# Redesigning a minibinder for a CopG family regulator

The target is a CopG family transcriptional regulator from Paraburkholderia.

Target sequence: MDRIFMTREEAIRILIEAHESVSGRTAATLIRSSADRSARLEALDRLLLDVRAGRVDEFRTWPEDSTCVSITD

Starting binder sequence: MSEEERYRRLEEEGRIAFSNARRKASRLSPEEKRELVRLSLEHPYSAGPGDLEGILRRARRIFEKLGVSELREFYREYAQ

Here is the predicted structure of the unmutated complex.
Amino acid sequence: MDRIFMTREEAIRILIEAHESVSGRTAATLIRSSADRSARLEALDRLLLDVRAGRVDEFRTWPEDSTCVSITD
Amino acid sequence: MSEEERYRRLEEEGRIAFSNARRKASRLSPEEKRELVRLSLEHPYSAGPGDLEGILRRARRIFEKLGVSELREFYREYAQ
Repeated sequence: MDRIFMTREEAIRILIEAHESVSGRTAATLIRSSADRSARLEALDRLLLDVRAGRVDEFRTWPEDSTCVSITD
Repeated sequence: MSEEERYRRLEEEGRIAFSNARRKASRLSPEEKRELVRLSLEHPYSAGPGDLEGILRRARRIFEKLGVSELREFYREYAQ
């Protein structure tokens, strides 16, 4: 298991930035539907809340990824 | 080959490159690790070819530092 270590603050900042990037993209895409984008945004929102609350200390950037972001303060 | 097929191939090659880069992330500075994670979160939801190419362009320095080779042809063609 490969791990990327960072602080809780760093993880929160990254998740906020990724959410803003995904939400700011146009709906016109050749590959992704607007429903897929909405589902991703909802998943990011939930993950952000869980990380802020301390309920989550590890997450994957992609479901099939063998690498985890691991929070170490 | 259609534009959609080229885009899908580039997207898949990018996915593999990001996965390989994350396995080597211990070699990165804290700032580089954060950028890698952010781009990894953005990549699956690129809005089209230009958006995907922009994400891959932002990743170039990290991939070069880590010796990730999956996108070598893209970076060669893009630099022209």

All structures and binding effects described here come from computed models of the complex and ratings of their interfaces, not from measurements.

## Helix 1 and the end of helix 2

Problem 1. What does Gly14→Leu, in binder helix 1, do to the starting design?

Solution. It is predicted to be harmless but brings no gain. Neither glycine nor the much larger leucine keeps up any contact with the target, so the starting design remains the current lead.

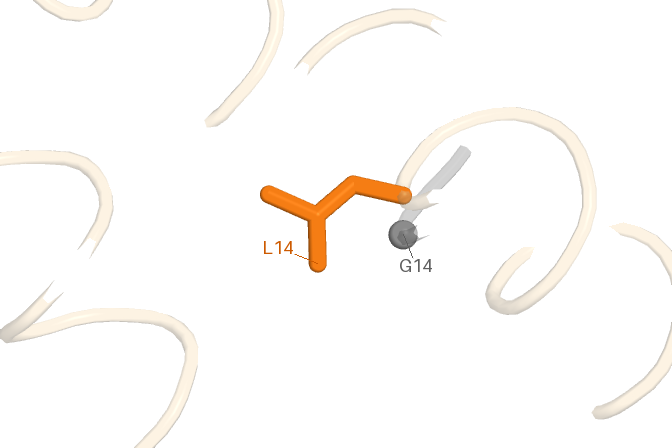
Gly14→Leu, with the old side chain in gray and the new in orange; target residues, blue in close-ups, are too distant to appear here. In every panel, a dashed line is a polar contact in that particular model; the text goes by what most predictions agree on, which may be fewer bonds.

Problem 2. How does Pro44→Arg, at the end of binder helix 2, affect the complex?

Solution. This change is predicted to boost binding greatly, and the variant becomes the current lead. Proline rests against target Trp62, with a backbone hydrogen bond to target Arg32. With arginine, that backbone bond goes to target Arg40, and the residue also hydrogen-bonds to the backbone of target Thr61 and lies along Trp62 and Pro63.

A long side chain that donates hydrogen bonds probably suits this target loop better than a compact ring. Nearby, binder Leu41, Tyr45 and Ala47 gain contacts with target Leu15, Leu44 and Arg37, respectively.

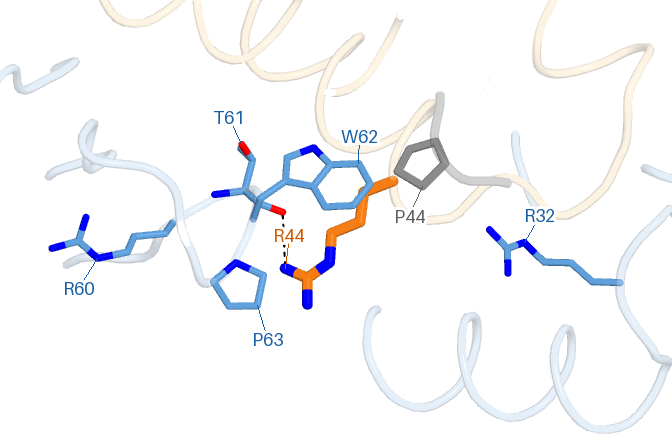
Pro44→Arg beside target Arg32, Arg60, Thr61, Trp62 and Pro63.

## Helix 3 and the loop before it

Problem 3. With binder Arg44 in place, what follows from Asp51→Glu in helix 3?

Solution. Expected affinity is about the same, and the change is not kept. Both acids lie against target Arg25, but the longer glutamate makes its salt bridge with target Arg37 instead of Arg25. The new charge pair seems to be worth about as much as the old.

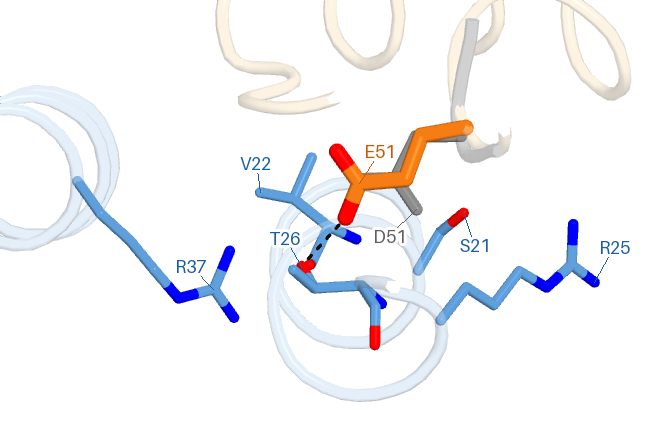
Asp51→Glu near target Ser21, Val22, Arg25 and Arg37.

Problem 4. Does Ser46→Leu, in the binder loop, make a difference?

Solution. The variant is level with the current lead by the score, so serine stays. Serine only grazes target Val22, Arg32 and Arg40, and leucine likewise just brushes Val22 and Arg40. The added hydrophobic surface apparently finds little to bury itself against.

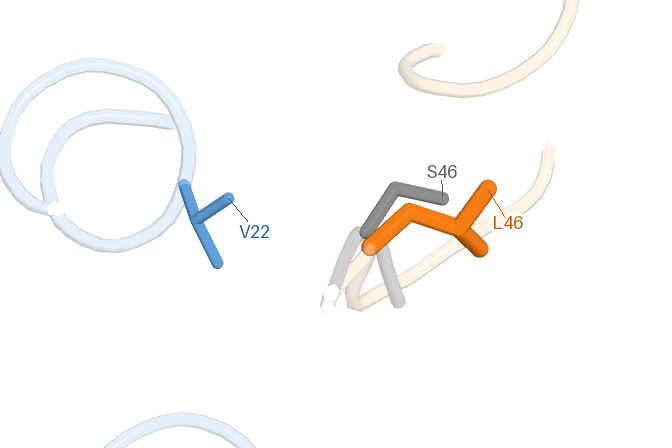
Ser46→Leu next to target Val22.

## Along the face of helix 2

Problem 5. What happens with Leu41→His in binder helix 2?

Solution. The variant is expected to be a far weaker binder and is set aside. Leucine nestles among target Leu15, Ala18 and Thr61, in largely nonpolar surroundings where a polar ring plausibly fits badly. The histidine variant cannot be placed reliably on the target, so its own contacts are unknown.

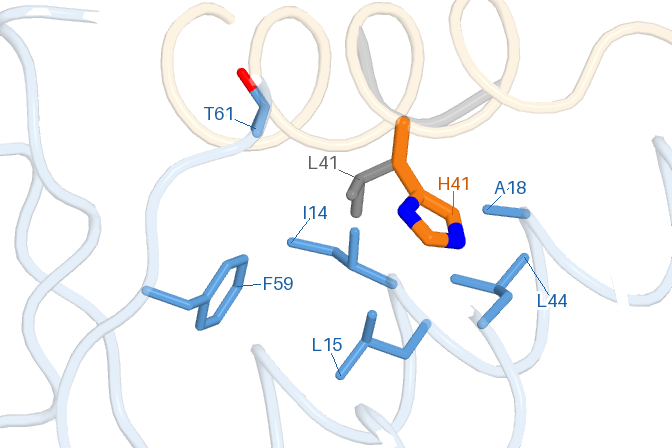
Leu41→His, overlaid on the earlier design's pose, among target Ile14, Leu15, Ala18, Leu44, Phe59 and Thr61.

Problem 6. How does Arg34→Tyr, earlier in the same helix, fare?

Solution. It is predicted to be neutral, and arginine is retained. Arginine contacts target Glu10 and Ile14 and forms a salt bridge with Glu10. Tyrosine gives up the bridge but also reaches target Arg13 and Glu17, hydrogen-bonding to the latter. Other binder residues both gain and lose contacts, and the exchanges may simply cancel.

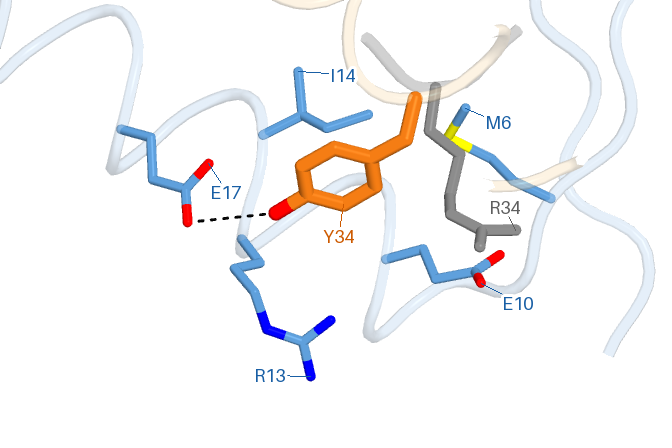
Arg34→Tyr with target Met6, Glu10, Arg13, Ile14 and Glu17.

Problem 7. What is the effect of Glu42→Asn, which puts a shorter, uncharged side chain on binder helix 2?

Solution. The change is expected to reduce affinity and is dropped. Glutamate sits against target Ala18 and Ser21 and hydrogen-bonds to Ser21, whereas asparagine scarcely reaches target Glu17 and Ala18. Binder Asp51 picks up a bond to target Ser21 amid other shifts, but these apparently do not replace what glutamate provides.

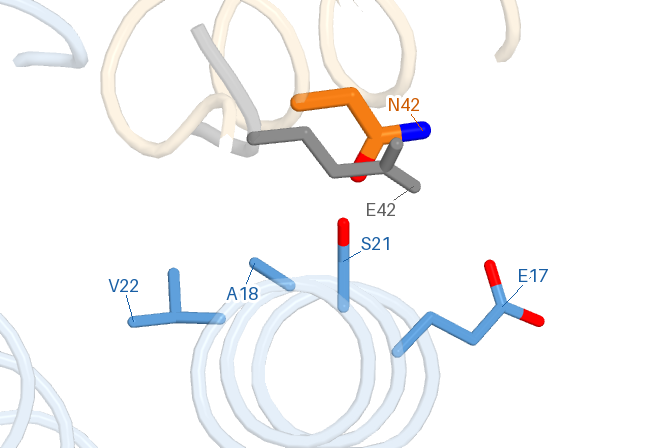
Glu42→Asn facing target Glu17, Ala18, Ser21 and Val22.

Problem 8. What comes of Arg38→Leu, in the middle of binder helix 2?

Solution. Leucine is expected to enhance affinity, and it joins Arg44 in the current lead. The original arginine lies against target Ile14 and Glu17, forming a salt bridge with Glu17. Leucine loses the bridge, keeps both neighbours and adds target Ala18. A snug nonpolar fit on this target helix seems to outweigh the charge pair, perhaps because surface salt bridges must compete with water.

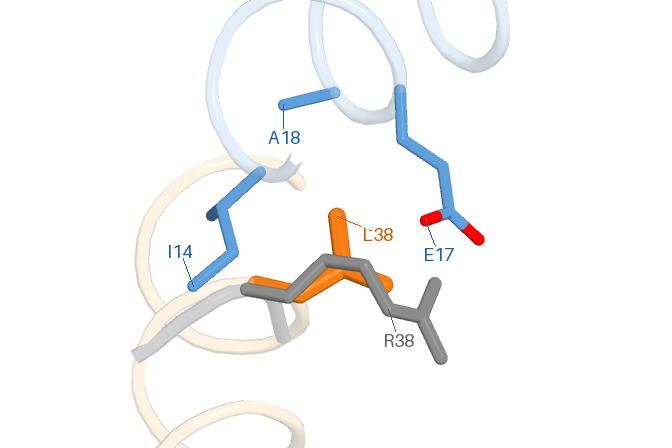
Arg38→Leu against target Ile14, Glu17 and Ala18.

## The flanking helices and the loop

Problem 9. Does Ile62→Leu, in binder helix 3, alter the prediction?

Solution. Predicted binding hardly moves, and isoleucine stays. The two side chains are similar in size and chemistry, and neither has a lasting contact with the target.

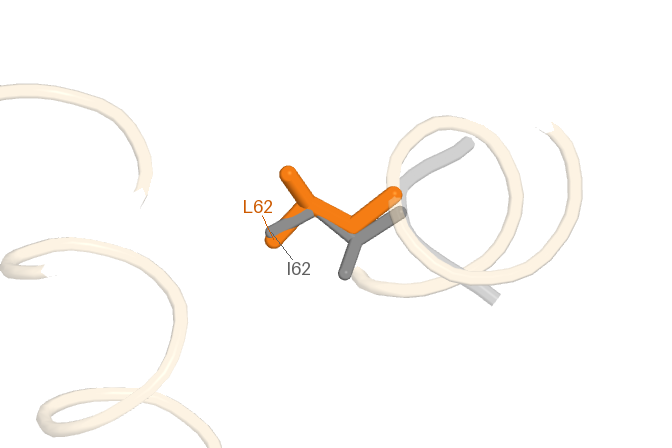
Ile62→Leu, with no target residue near enough to show.

Problem 10. What does Ser46→Glu, a negative charge in the binder loop, do?

Solution. It is predicted to be neither helpful nor harmful and is not adopted. In the current lead, the serine's backbone hydrogen-bonds to target Arg32, while glutamate merely skims target Val22. Together with the leucine trial, this suggests a tolerant position.

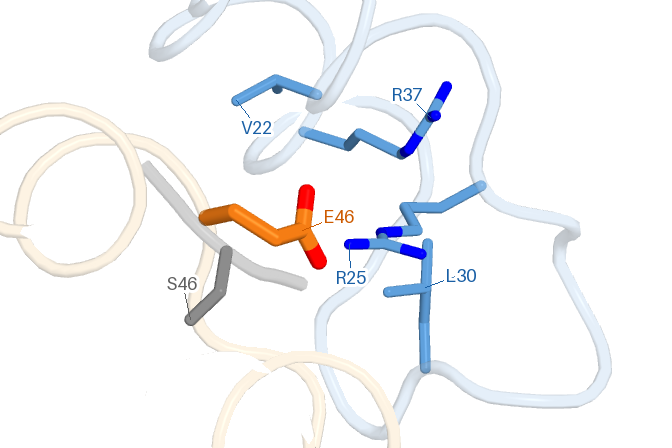
Ser46→Glu near target Val22, Arg25, Leu30 and Arg37.

Problem 11. How does the design respond to Arg22→Met in binder helix 1?

Solution. The variant is expected to bind about as well, so the current lead stands. Arginine hydrogen-bonds to target Thr61, pairs with Asp65 and touches Thr67. Methionine keeps target Thr67 and adds Ile4. New hydrogen bonds from binder Ser19 and Ser40 to target Asp65 and Thr61 may compensate, along with a salt bridge from binder Glu11 to target Arg40.

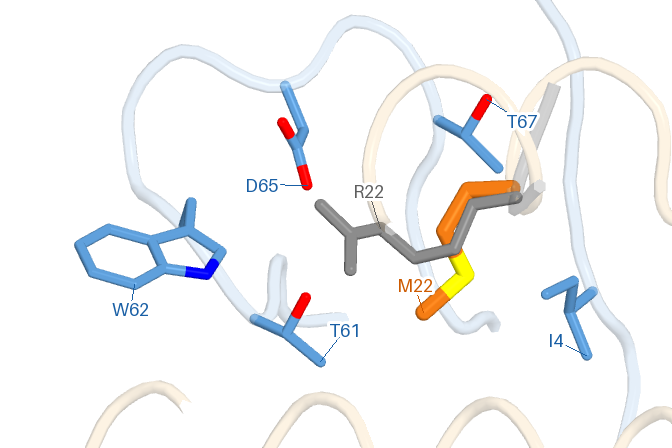
Arg22→Met among target Ile4, Thr61, Trp62, Asp65 and Thr67.

## Across the binder's helices

Problem 12. What results from Tyr7→Ala/Leu41→Met/Glu42→Tyr, spanning binder helices 1 and 2?

Solution. The combination is predicted to diminish binding sharply and is discarded. Binder Ala7 still touches target Ile31 but lacks tyrosine's packing and hydrogen bond with target Arg32. Binder Met41 keeps target Thr61 and loses Ala18. Binder Tyr42 lies on target Glu17, Ala18 and Ser21, without glutamate's hydrogen bond to Ser21 or salt bridge to target Arg25.

Binder Leu38 also slips off target Ala18, and binder Glu4 off target Ile31. Any of these losses could matter, and the trial cannot assign the cost to one change.

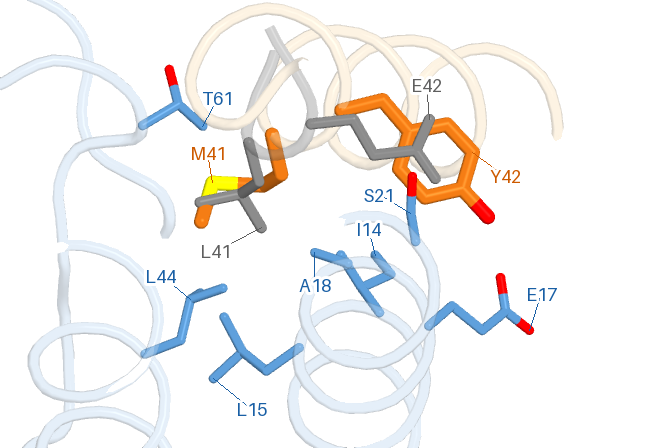
Leu41→Met/Glu42→Tyr with target Leu15, Glu17, Ala18, Ser21 and Thr61.

Problem 13. Where does Leu38→Tyr/Pro49→Ser/Arg58→Met, in binder helices 2 and 3, leave the design?

Solution. It is far inferior by the score, and none of the changes is kept. Tyrosine meets the same target residues as leucine: Ile14, Glu17 and Ala18. Serine trades proline's contact with target Ile31 for a glancing one with Leu30, and methionine removes a positive charge near target Arg25.

Elsewhere, binder Leu41 and Glu42 lose target Ala18, and binder Tyr7 loses its hydrogen bond to target Arg32. The bulky ring at position 38 may push its neighbours away, although no variant tests it alone.

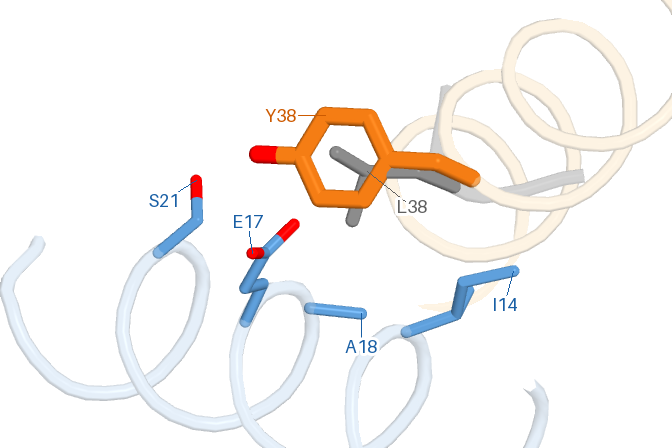
Leu38→Tyr beside target Ile14, Glu17, Ala18 and Ser21.

Problem 14. What about Pro49→Ala/Ile55→Val/Leu71→Pro, in binder helix 3 and a later loop?

Solution. This variant is expected to be a stronger binder and becomes the current lead, with all three changes. Alanine gives up proline's contact with target Ile31, valine gives up isoleucine's with target Arg25, and binder position 71 has no stable contact before or after. The contacts do not explain the gain, and no single change can be credited.

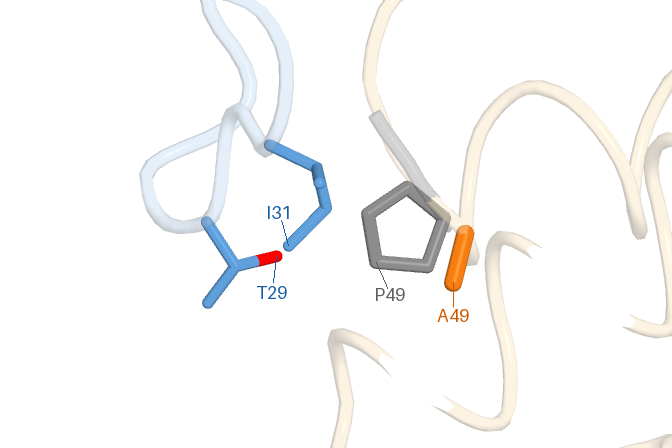
Pro49→Ala near target Thr29 and Ile31.

## Facing the target's strands and Arg25 loop

Problem 15. How does Val37→His, in binder helix 2, compare with the current lead?

Solution. It is predicted to be very harmful, so valine stays. Valine fits against Ile4, Met6 and Val69, a hydrophobic patch on the target's strands. Histidine loses target Val69, and binder Ala25 loses target Ile4. Farther away, binder Tyr7 and Glu11 lose their polar links to target Arg32, though binder Leu41 regains target Leu15. A larger, polar ring on this patch probably disturbs how the whole binder sits.

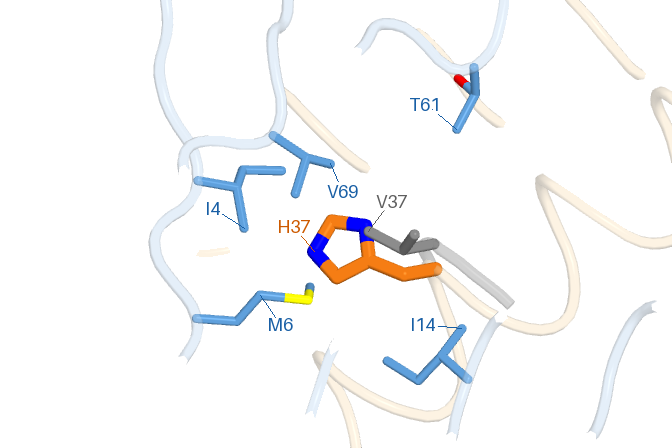
Val37→His among target Ile4, Met6, Ile14, Thr61 and Val69.

Problem 16. What does Arg58→Gln do in binder helix 3?

Solution. Expected affinity is essentially unchanged, and arginine is kept. Its positive charge lies close to that of target Arg25, whereas neutral glutamine makes no persistent contact. Any repulsion between the arginines therefore appears to cost little.

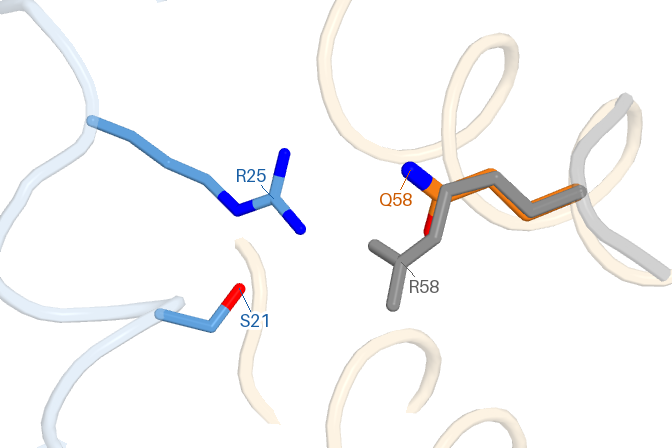
Arg58→Gln near target Ser21 and Arg25.

## The interface as a whole

The best design overall carries Arg38→Leu/Pro44→Arg/Pro49→Ala/Ile55→Val/Leu71→Pro. It is far superior to the starting design by the score, and its interface is modelled with confidence.

Final binder sequence: MSEEERYRRLEEEGRIAFSNARRKASRLSPEEKRELVLLSLEHRYSAGAGDLEGVLRRARRIFEKLGVSEPREFYREYAQ

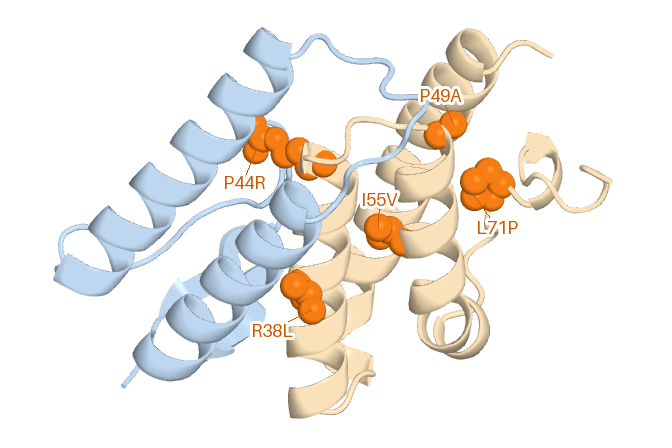
The final complex, with the target in pale blue, the binder in pale orange and side chains that differ from the start as orange spheres.

The predictions favor a binder whose helix 2 presents compact nonpolar side chains: Val37 on the target's strands, and Leu38 and Leu41 on the target helix around Ala18. Beside these, they favor polar residues with reach. Binder Glu42 engages target Ser21 and Arg25, and binder Arg44, the source of the largest predicted gain, lies along the target loop from Thr61 to Pro63.

Binder Tyr7 and Glu11 add links to target Arg32 that may be worth preserving, though neither was changed alone. Binder Ala49, Val55 and Pro71 are favored only as a set. Binder positions 14, 22, 34, 46, 51, 58 and 62 tolerate the replacements tried, even where a salt bridge is lost.

The models argue against histidine at binder position 37 or 41 and against asparagine at 42. They also disfavor the combinations that put tyrosine at 38 or 42, both of which loosen the packing around target Ala18.